Researcher: A histidine on one of the target's helices sits where loops from both antibody chains meet. The target is a stress-response A/B barrel domain-containing protein from Betaproteobacteria, and the binder is an antibody Fv.

The target sequence: MFVHLVLIRLKTGITRADPRVPAWEAKFAALKHECAGIVRFECGWNVTDRPIAYDFGIDMAFATHADLVAYGPHPAHQEVVALLREIAEWVICDYEAPDA

The starting Fv: VH: DVQLQESGPSLVKPSQTLSLTCSVTGDSITRRAWSWIRKFPGNRLEYMGYVAFDGDTGYNPSLKSRISITRDTSKNQYYLDLNSVTTEDTATYYCANGALNYWGQGTLVTVSA VL: DIVLTQSPATLSVTPGNSVSLSCRASQSNGASVHWYQQKSHESPRLLIKFNSILASGIPSRFSGSGSGTDFTLSINSVETEDFGMYFCQQRIAFGVTFGGGTKLEIK

In silico complex, binder last:
């Protein structure tokens, strides 16, 4: 399987009270219905108070490399990214793992 | 590509359970989310609910006490059960994928005595 | 809960003329609108996805536009095969809402 890890950090001055944050969460959640080949779809807000901690984590996985590649330009994903860019910065690690 | 076909009874008596099957070909049902939608007389569409790639389900709040969506991955089928039906449940029932771009042909279910 | 209001409920048009169908969301949450055609005794057919992306196999006379709360489906030079029902649809997280529909009929 192909893992897509994303660590998200809200921009300075933006909190979860900003209405764009729940709007982004809703768009991200919809990807579970829009995209094919997803085999893991998990995420959550940071629960620690560490200076190096990011604010939100995404743990997605795809059955095939082609499914991961198709995810990038998918229109639903592009809308999620466009809104995320307004409120946050993020880093990605995409890697192959043994199938579960 | 992906093809969907509804099957089940066309007539159900009030208070009974409406049970429908969606047979999927052209892809594994584990690769996508799958939905049930119905169209009432008068052309009103209602989203009923879904089953996700992992078996997770979600239902329209207006139906959630009466609806169940399940799947059998070995048969590549998913199912709708709607309990305690009334004549107001008379509709054409559609199965569709989660993205709502592949639809079955629909099956008319009439609820009458 | 988002309500999608389509107008007009019925639109009579002579083939060859152009039309615009309206879909209005009760509030904006940044969600896109999708448009479906449904002819008598057929299943819904996706025409436009994500406001303006033409679905595969759909003629270029169909186009979509809009943002926020106001969305439009346009049909340039209506053909006889275009008559039927048109629905807009939005998804918000797990919820899906359809508009009440516009019937496009021959004048």
């Amino acid at each position: 399987m192909f893992v897509h890890l994303v660590l998200i950090r809200l921009k300075t001055g933006i909190t979860r009270a900003d209405p764009r944050v729940p709007a982004w969460e809703a768009k991200f959640a919809a990807l579970k219905h829009e995209c094919a080949g997803i085999v893991r779809f998990e995420c959550g807000w940071n629960v620690t108070d560490r200076p190096i901690a990011y604010d939100f984590g995404i743990d997605m996985a795809f059955a095939t490399h082609a499914d991961l590649v198709a995810y990038g330009p998918h229109p639903a994903h592009q809308e999620v990214v466009a809104l995320l860019r307004e409120i946050a910065e993020w880093v990605i690690c995409d890697y192959e793992a043994p199938d579960a | 590509d992906v093809q969907l076909q509804e099957s089940g009874p066309s007539l159900v008596k009030p208070s009974q359970t409406l049970s429908l099957t969606c047979s999927v070909t052209g892809d594994s049902i584990t690769r996508r989310a799958w939905s049930w939608i119905r169209k009432f007389p008068g052309n009103r569409l209602e989203y009923m609910g879904y089953v996700a790639f992992d078996g997770d389900t979600g239902y329209n709040p207006s139906l959630k006490s009466r609806i169940s969506i399940t799947r059998d991955t070995s048969k590549n089928q998913y199912y709708l059960d709607l309990n305690s039906v009334t004549t107001e449940d008379t509709a054409t029932y559609y199965c569709a994928n989660g993205a709502l771009n592949y639809w079955g042909q629909g099956t008319l279910v009439t609820v009458s005595a | 809960d988002i309500v999608l209001t389509q107008s007009p409920a019925t639109l009579s048009v002579t083939p060859g003329n152009s039309v615009s169908l309206s879909c209005r969301a009760s509030q904006s949450n940044g969600a896109s609108v999708h448009w479906y055609q449904q002819k008598s005794h057929e299943s819904p057919r996706l025409l436009i996805k994500f406001n303006s992306i033409l679905a595969s196999g759909i003629p270029s006379r169909f186009s979509g536009s809009g943002s926020g709360t106001d969305f439009t489906l346009s049909i340039n030079s209506v053909e006889t095969e275009d008559f039927g029902m048109y629905f807009c649809q939005q998804r918000i997280a797990f919820g899906v809402t359809f508009g009440g529909g516009t019937k496009l009929e021959i004048k």

Modeller: That is target His33, with numbering sequential along each chain. Every structure and outcome here is computed, with no experimental confirmation.

Researcher: Does heavy-chain p.Asp56Trp hurt binding?

Modeller: Yes, predicted binding falls sharply. Asp56, in CDR-H2, forms a salt bridge with target Lys32, and with tryptophan no reliable complex emerges. Losing the charge, adding bulk, or both could be responsible.

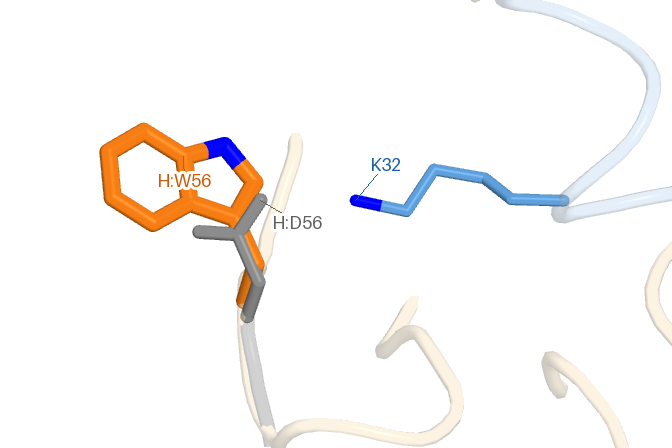
Heavy-chain p.Asp56Trp beside target Lys32, with the old side chain gray, the new one orange and target residues blue. The close-ups each come from a single predicted structure, whose polar contacts are dashed; a bond that most other predictions lack is treated as absent in the text.

Researcher: Which way does affinity move with heavy-chain p.Asp56Glu + light-chain p.Phe94Thr?

Modeller: Upward in the prediction, so this candidate becomes the current lead. Glutamate keeps the salt bridge to target Lys32 with a longer reach. In CDR-L3, threonine rests against target His33 as phenylalanine did, so that contact needs no aromatic ring. Neither mutation can be credited alone.

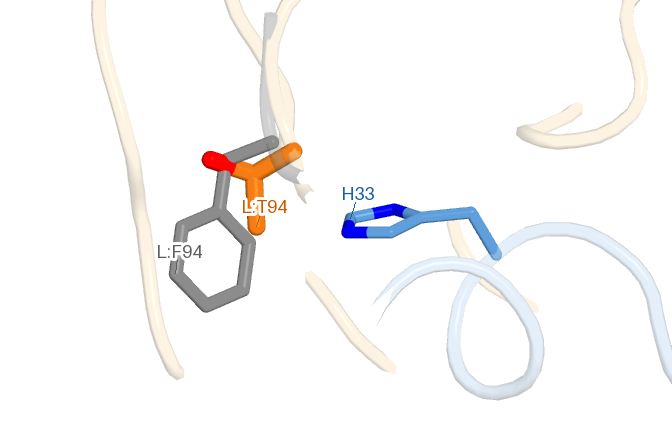
Light-chain p.Phe94Thr beside target His33.

Researcher: Verdict on light-chain p.Phe50Tyr + p.Arg91Ala?

Modeller: Predicted to be strongly detrimental. Arg91, in CDR-L3, lies against target Ala30 and His33 and pairs with Glu34, whereas alanine hardly reaches them. In CDR-L2, Tyr50 keeps phenylalanine's packing on target Pro75 and Ala76 and trades Glu79 contact for a hydrogen bond to Glu34. Light-chain Ala93 and Thr94 also lose their packing. The missing arginine is a plausible but unisolated cause.

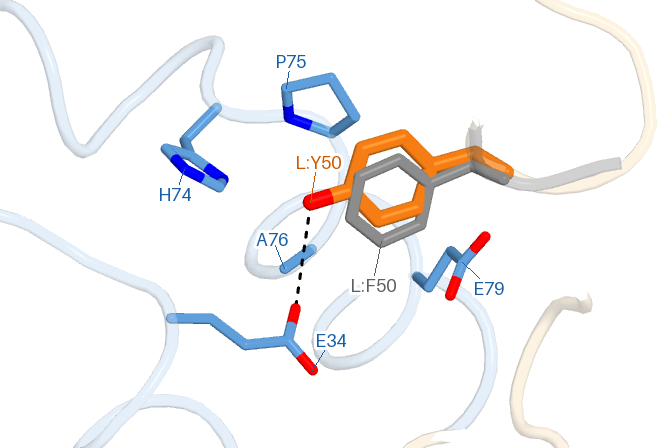
Light-chain p.Phe50Tyr with target Glu34, His74, Pro75, Ala76 and Glu79.

Researcher: Does light-chain p.Ala93Gly weaken binding?

Modeller: No, modelled binding is essentially unchanged, and alanine stays. Its methyl group, in CDR-L3, sits against target Ala26, while glycine only grazes that helix. The methyl apparently contributes little.

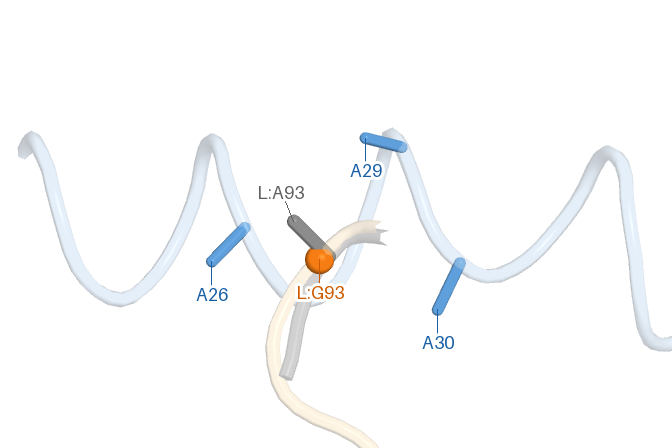
Light-chain p.Ala93Gly near target Ala26, Ala29 and Ala30.

Researcher: Where does affinity go with heavy-chain p.Arg32Tyr + p.Gly58Ser?

Modeller: Far downward, as computed. In CDR-H1, tyrosine packs against target Ala36 as arginine did, and position 58, in CDR-H2, has no lasting target contact either way. Across the interface, light-chain Arg91, Ala93 and Thr94 lose packing on target Ala30, Ala26 and His33, respectively. The binder may sit differently, but the local contacts don't explain why.

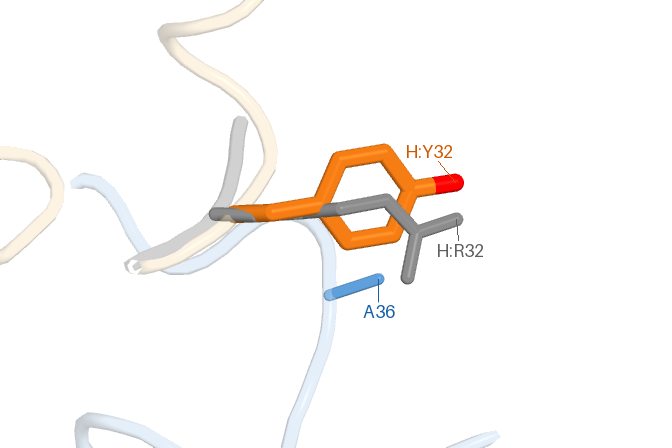
Heavy-chain p.Arg32Tyr beside target Ala36.

Researcher: And the verdict on heavy-chain p.Arg31Tyr?

Modeller: Very detrimental in the prediction, with no dependable binding arrangement. Arg31, in CDR-H1, makes a salt bridge with target Asp67 and a backbone-to-backbone hydrogen bond with Gly37. Tyrosine could in principle keep the backbone bond but cannot supply the charge, which suggests the salt bridge matters.

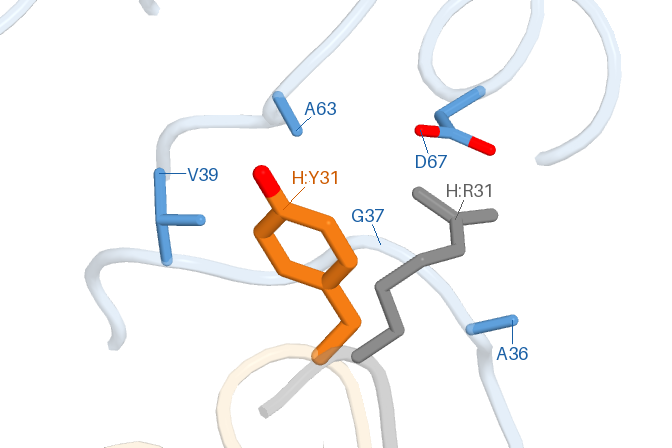
Heavy-chain p.Arg31Tyr with target Ala36, Gly37, Val39, Ala63 and Asp67.

Researcher: Does heavy-chain p.Asp54Ser + p.Gly98Arg hurt binding?

Modeller: Yes, badly in the prediction, and the complex becomes uncertain. Asp54, in CDR-H2, joins Glu56 in pairing with target Lys32, and serine lacks that charge. Gly98, in CDR-H3, just brushes target His33, where arginine may not fit. Either mutation could be responsible.

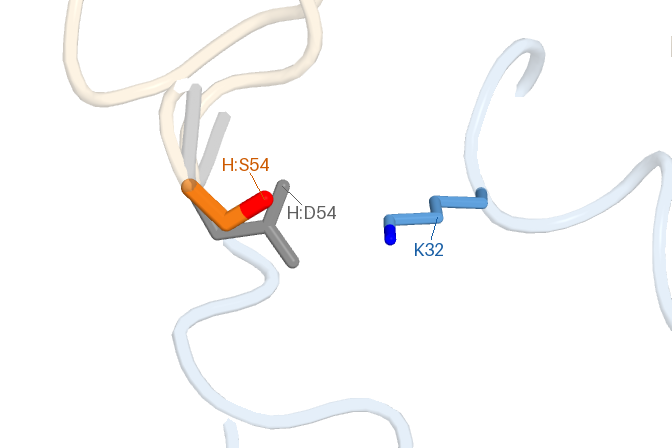
Heavy-chain p.Asp54Ser near target Lys32, with the variant laid onto the earlier design's pose.

Researcher: Which way does affinity move with light-chain p.Asn29Asp + p.Ser52Asn + p.Ala55Glu?

Modeller: Predicted affinity rises, and all three enter the current lead. Asn29, in CDR-L1, only skims target Ala23, and aspartate makes no steady contact. Positions 52 and 55, in CDR-L2, have none before or after. Added negative charge or altered loop preferences might help, but the contacts don't account for the gain.

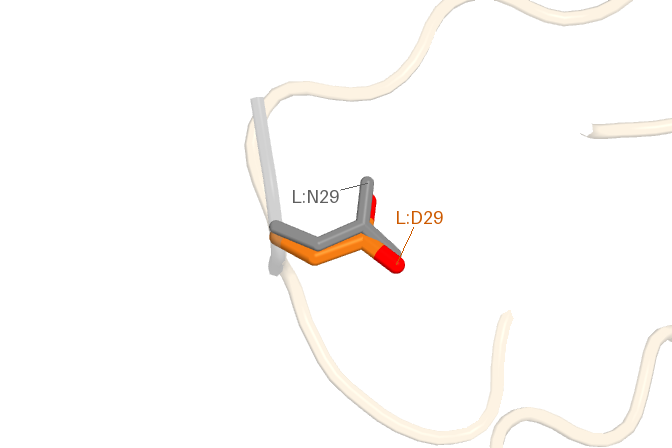
Light-chain p.Asn29Asp, with no target residue close enough to draw.

Researcher: What is the verdict on heavy-chain p.Tyr50Gln + p.Asp54Trp?

Modeller: Strongly detrimental as modelled, leaving no trustworthy pose. Glutamine removes the CDR-H2 ring that lies against target His33, and tryptophan puts a large neutral group where aspartate paired with Lys32. Their effects can't be separated.

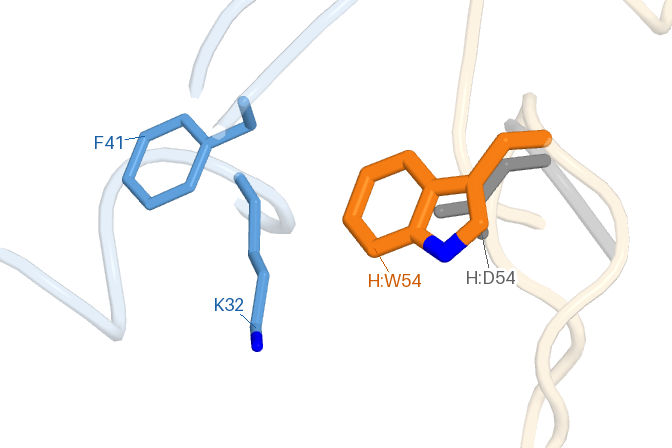
Heavy-chain p.Asp54Trp with target Lys32 and Phe41.

Researcher: Does binding suffer with heavy-chain p.Arg32Leu + p.Gly98Tyr + light-chain p.Phe50Arg?

Modeller: Yes, a large loss is predicted, with no credible docking. The mutations replace the arginine against target Ala36, add a ring beside His33, and put a charge where phenylalanine covered Pro75 and Ala76. Those nonpolar residues seem poor partners for arginine, though any of the three mutations might do the damage.

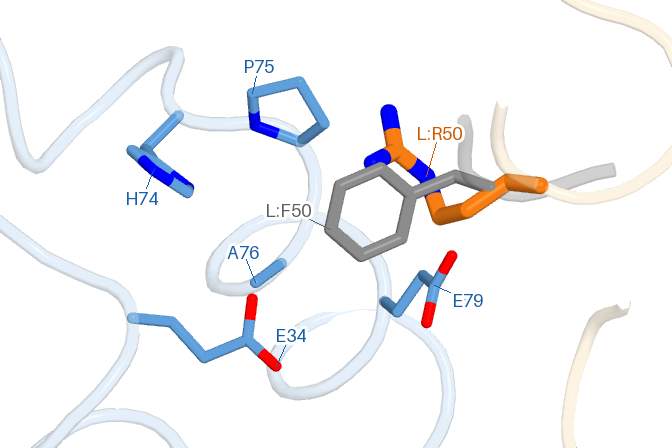
Light-chain p.Phe50Arg with target Glu34, His74, Pro75, Ala76 and Glu79.

Researcher: Where does affinity go with light-chain p.Ala93Gly on this newer lead?

Modeller: Nowhere; the predicted affinity stays about level, and alanine is retained. Packing on target Ala26 again gives way to glancing contacts along the helix, supporting a minor role for this side chain.

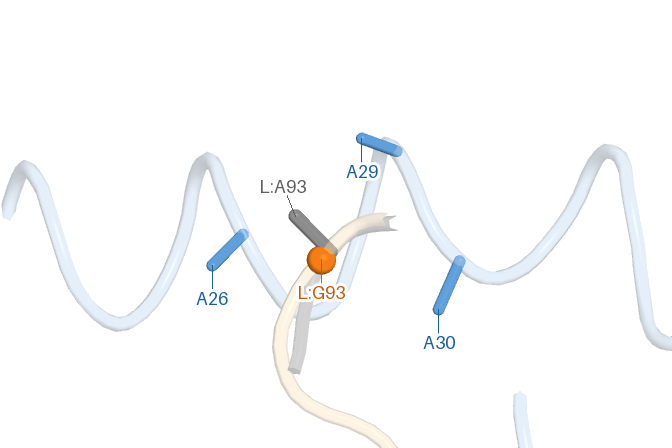
Light-chain p.Ala93Gly beside target Ala26, Ala29 and Ala30.

Researcher: Verdict on heavy-chain p.Asp54Gly + p.Gly98Gln?

Modeller: Severely detrimental in the prediction, and the binder's placement is unresolved. As with the serine and arginine pair, target Lys32 loses an acidic partner while a side chain appears beside His33. Different replacements give the same result, without showing which position is more sensitive.

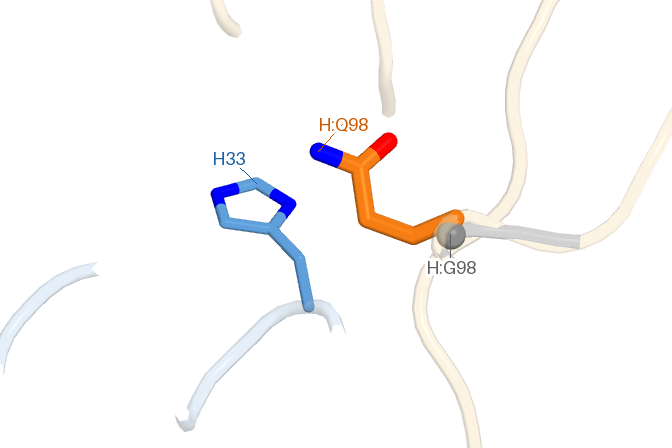
Heavy-chain p.Gly98Gln near target His33, with the variant laid onto the earlier design's pose.

Researcher: Does heavy-chain p.Phe53Glu hurt binding?

Modeller: Yes, computed binding is far weaker. Phe53, in CDR-H2, packs against target Lys32 and the strand residues Ile38, Val39, Arg40 and Phe41. With glutamate the binder shifts, and the new side chain pairs with target Arg85. Heavy-chain Arg31 and Arg32 lose their holds on target Gly37, Asp67 and Ala36. The ring probably anchors the pose on a patch too hydrophobic for a carboxylate.

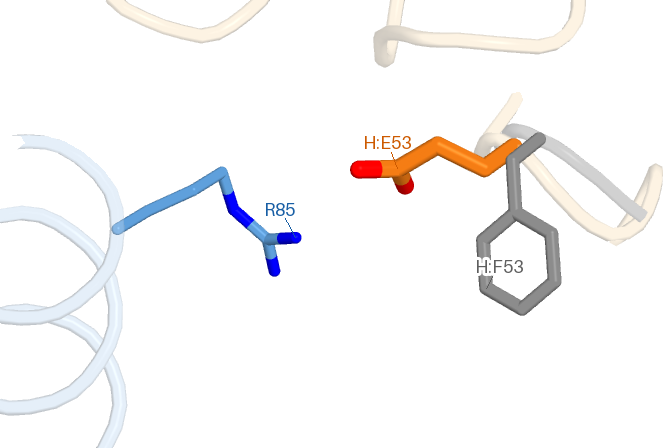
Heavy-chain p.Phe53Glu with target Arg85, the old binder laid onto the new pose.

Researcher: Which way does affinity move with heavy-chain p.Tyr50Leu + light-chain p.Gly30His?

Modeller: It stays roughly put in the prediction, so neither mutation is kept. Leucine takes over tyrosine's packing on target His33. In CDR-L1, histidine preserves glycine's backbone hydrogen bond to target Lys27 and adds contact with Ala23. Heavy-chain Ala52 loses its packing on target Lys32, and light-chain Arg91 shifts its packing from His33 to Glu34. Both mutations may be tolerated, or their effects may cancel.

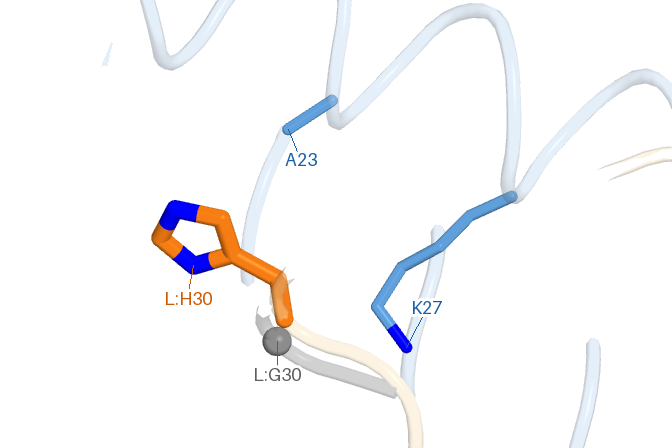
Light-chain p.Gly30His with target Ala23 and Lys27.

Researcher: Verdict on heavy-chain p.Ala52Tyr + p.Gly98Thr + light-chain p.Ser32Tyr?

Modeller: Predicted to be highly detrimental, with no convincing complex. Ala52, in CDR-H2, sits against target Lys32, Gly98 is beside His33, and Ser32, in CDR-L1, hydrogen-bonds to Glu79. All three small residues grow, so crowding is plausible, though its location is unclear.

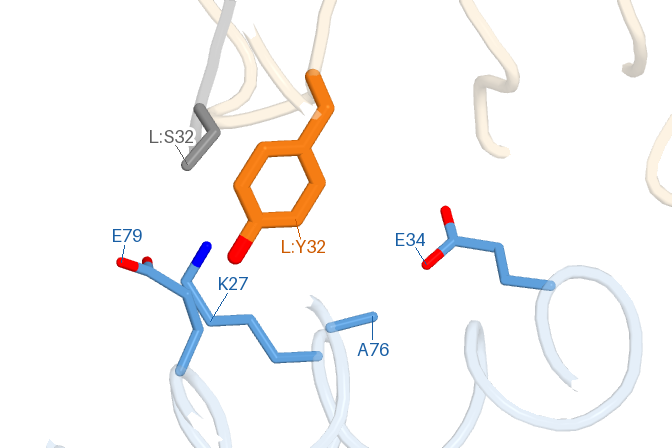
Light-chain p.Ser32Tyr with target Lys27, Glu34, Ala76 and Glu79.

Researcher: Does heavy-chain p.Ala99Asn weaken binding?

Modeller: Yes, predicted binding declines. Ala99, in CDR-H3, makes a backbone-to-backbone hydrogen bond with target His33 and packs against Glu34. Asparagine keeps both and adds a hydrogen bond to Glu34's backbone, so the contacts don't explain the loss. Perhaps stripping water from the amide costs more than the bond returns.

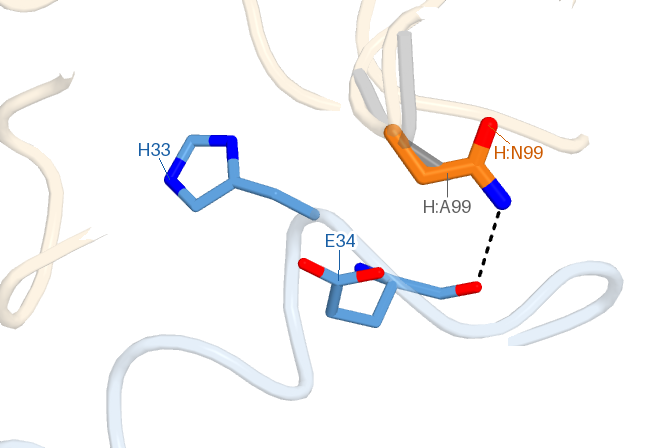
Heavy-chain p.Ala99Asn with target His33 and Glu34.

Researcher: Where does affinity go with heavy-chain p.Arg32Leu + p.Tyr50Lys + p.Gly98Glu?

Modeller: Steeply downward in the prediction, and no reliable pose remains. The arginine against target Ala36 goes, while charged side chains replace the tyrosine and glycine beside His33. Burying charges there could be costly. Every candidate replacing Gly98 has fared badly, but each carries other mutations too.

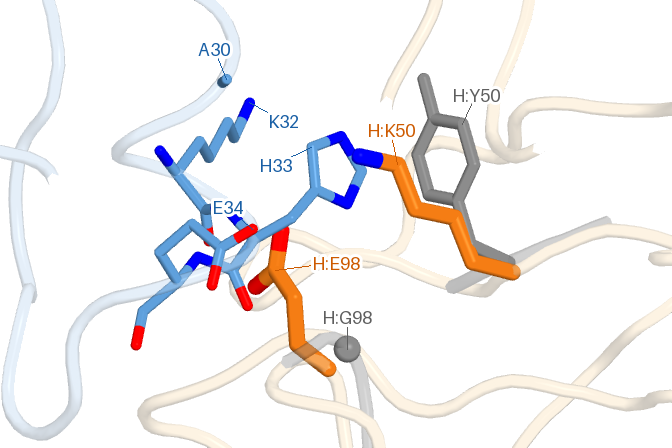
Heavy-chain p.Gly98Glu + p.Tyr50Lys with target Ala30, Lys32, His33 and Glu34, the variant laid onto the earlier design's pose.

Researcher: Verdict on light-chain p.Gly30Met?

Modeller: Beneficial, as predicted binding improves, and it becomes the current lead. The backbone hydrogen bond to target Lys27 persists, and methionine adds packing on Pro19, Arg20 and Ala23. Its flexible, nonpolar chain probably helps by covering more of the helical surface; histidine, in its mixed candidate, packed only on Ala23. Heavy-chain Ala33 also gains contact with target His33, but that happens in weaker candidates too.

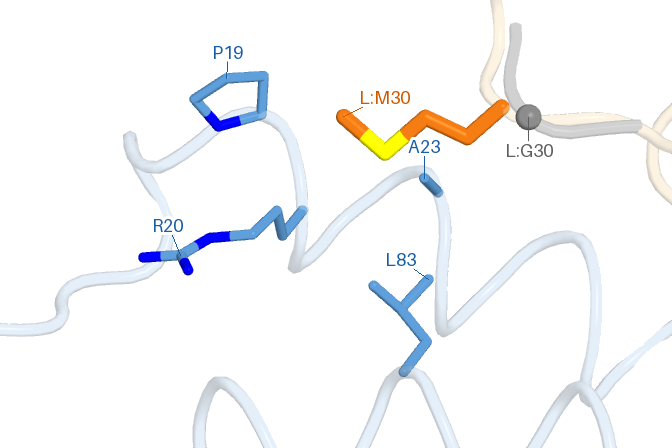
Light-chain p.Gly30Met with target Pro19, Arg20, Ala23 and Leu83.

Researcher: Which design is best overall?

Modeller: That last candidate, with a confidently modelled interface and predicted binding far better than the start. It carries heavy-chain p.Asp56Glu + light-chain p.Asn29Asp + p.Gly30Met + p.Ser52Asn + p.Ala55Glu + p.Phe94Thr.

Its sequence: VH: DVQLQESGPSLVKPSQTLSLTCSVTGDSITRRAWSWIRKFPGNRLEYMGYVAFDGETGYNPSLKSRISITRDTSKNQYYLDLNSVTTEDTATYYCANGALNYWGQGTLVTVSA VL: DIVLTQSPATLSVTPGNSVSLSCRASQSDMASVHWYQQKSHESPRLLIKFNNILESGIPSRFSGSGSGTDFTLSINSVETEDFGMYFCQQRIATGVTFGGGTKLEIK

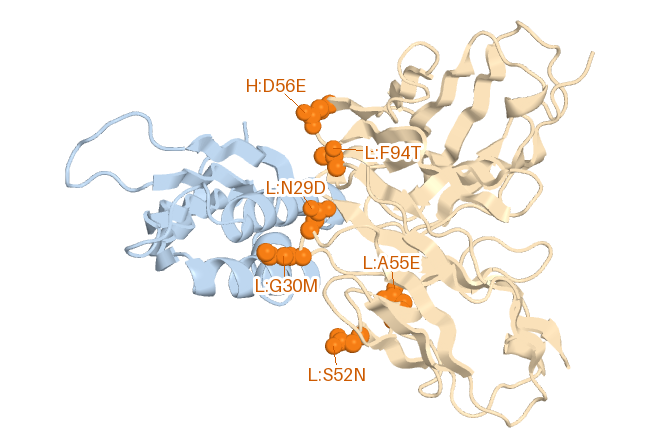
The whole final complex, with the target pale blue, the binder pale orange and side chains that differ from the start as orange spheres.

Researcher: What does this target want from a binder?

Modeller: The predictions favor heavy-chain Phe53 on the target's Ile38 to Phe41 strand, heavy-chain Arg31 opposite target Asp67, and an acid at heavy-chain 56 for target Lys32. Alanine is preferred over asparagine at heavy-chain 99, and methionine over glycine at light-chain 30, where it reaches target Pro19, Arg20 and Ala23.

Less certainly, because the evidence comes from combined mutations, they favor keeping heavy-chain Arg32, Asp54 and Gly98, light-chain Arg91 against target Glu34, and nonpolar packing from position 50 of each chain. Light-chain 93 and 94 tolerate smaller residues.

They argue against trading salt bridges for aromatic bulk, putting charge on the hydrophobic strand patch, or enlarging the small heavy-chain residues beside target Lys32 and His33, even when that adds a hydrogen bond.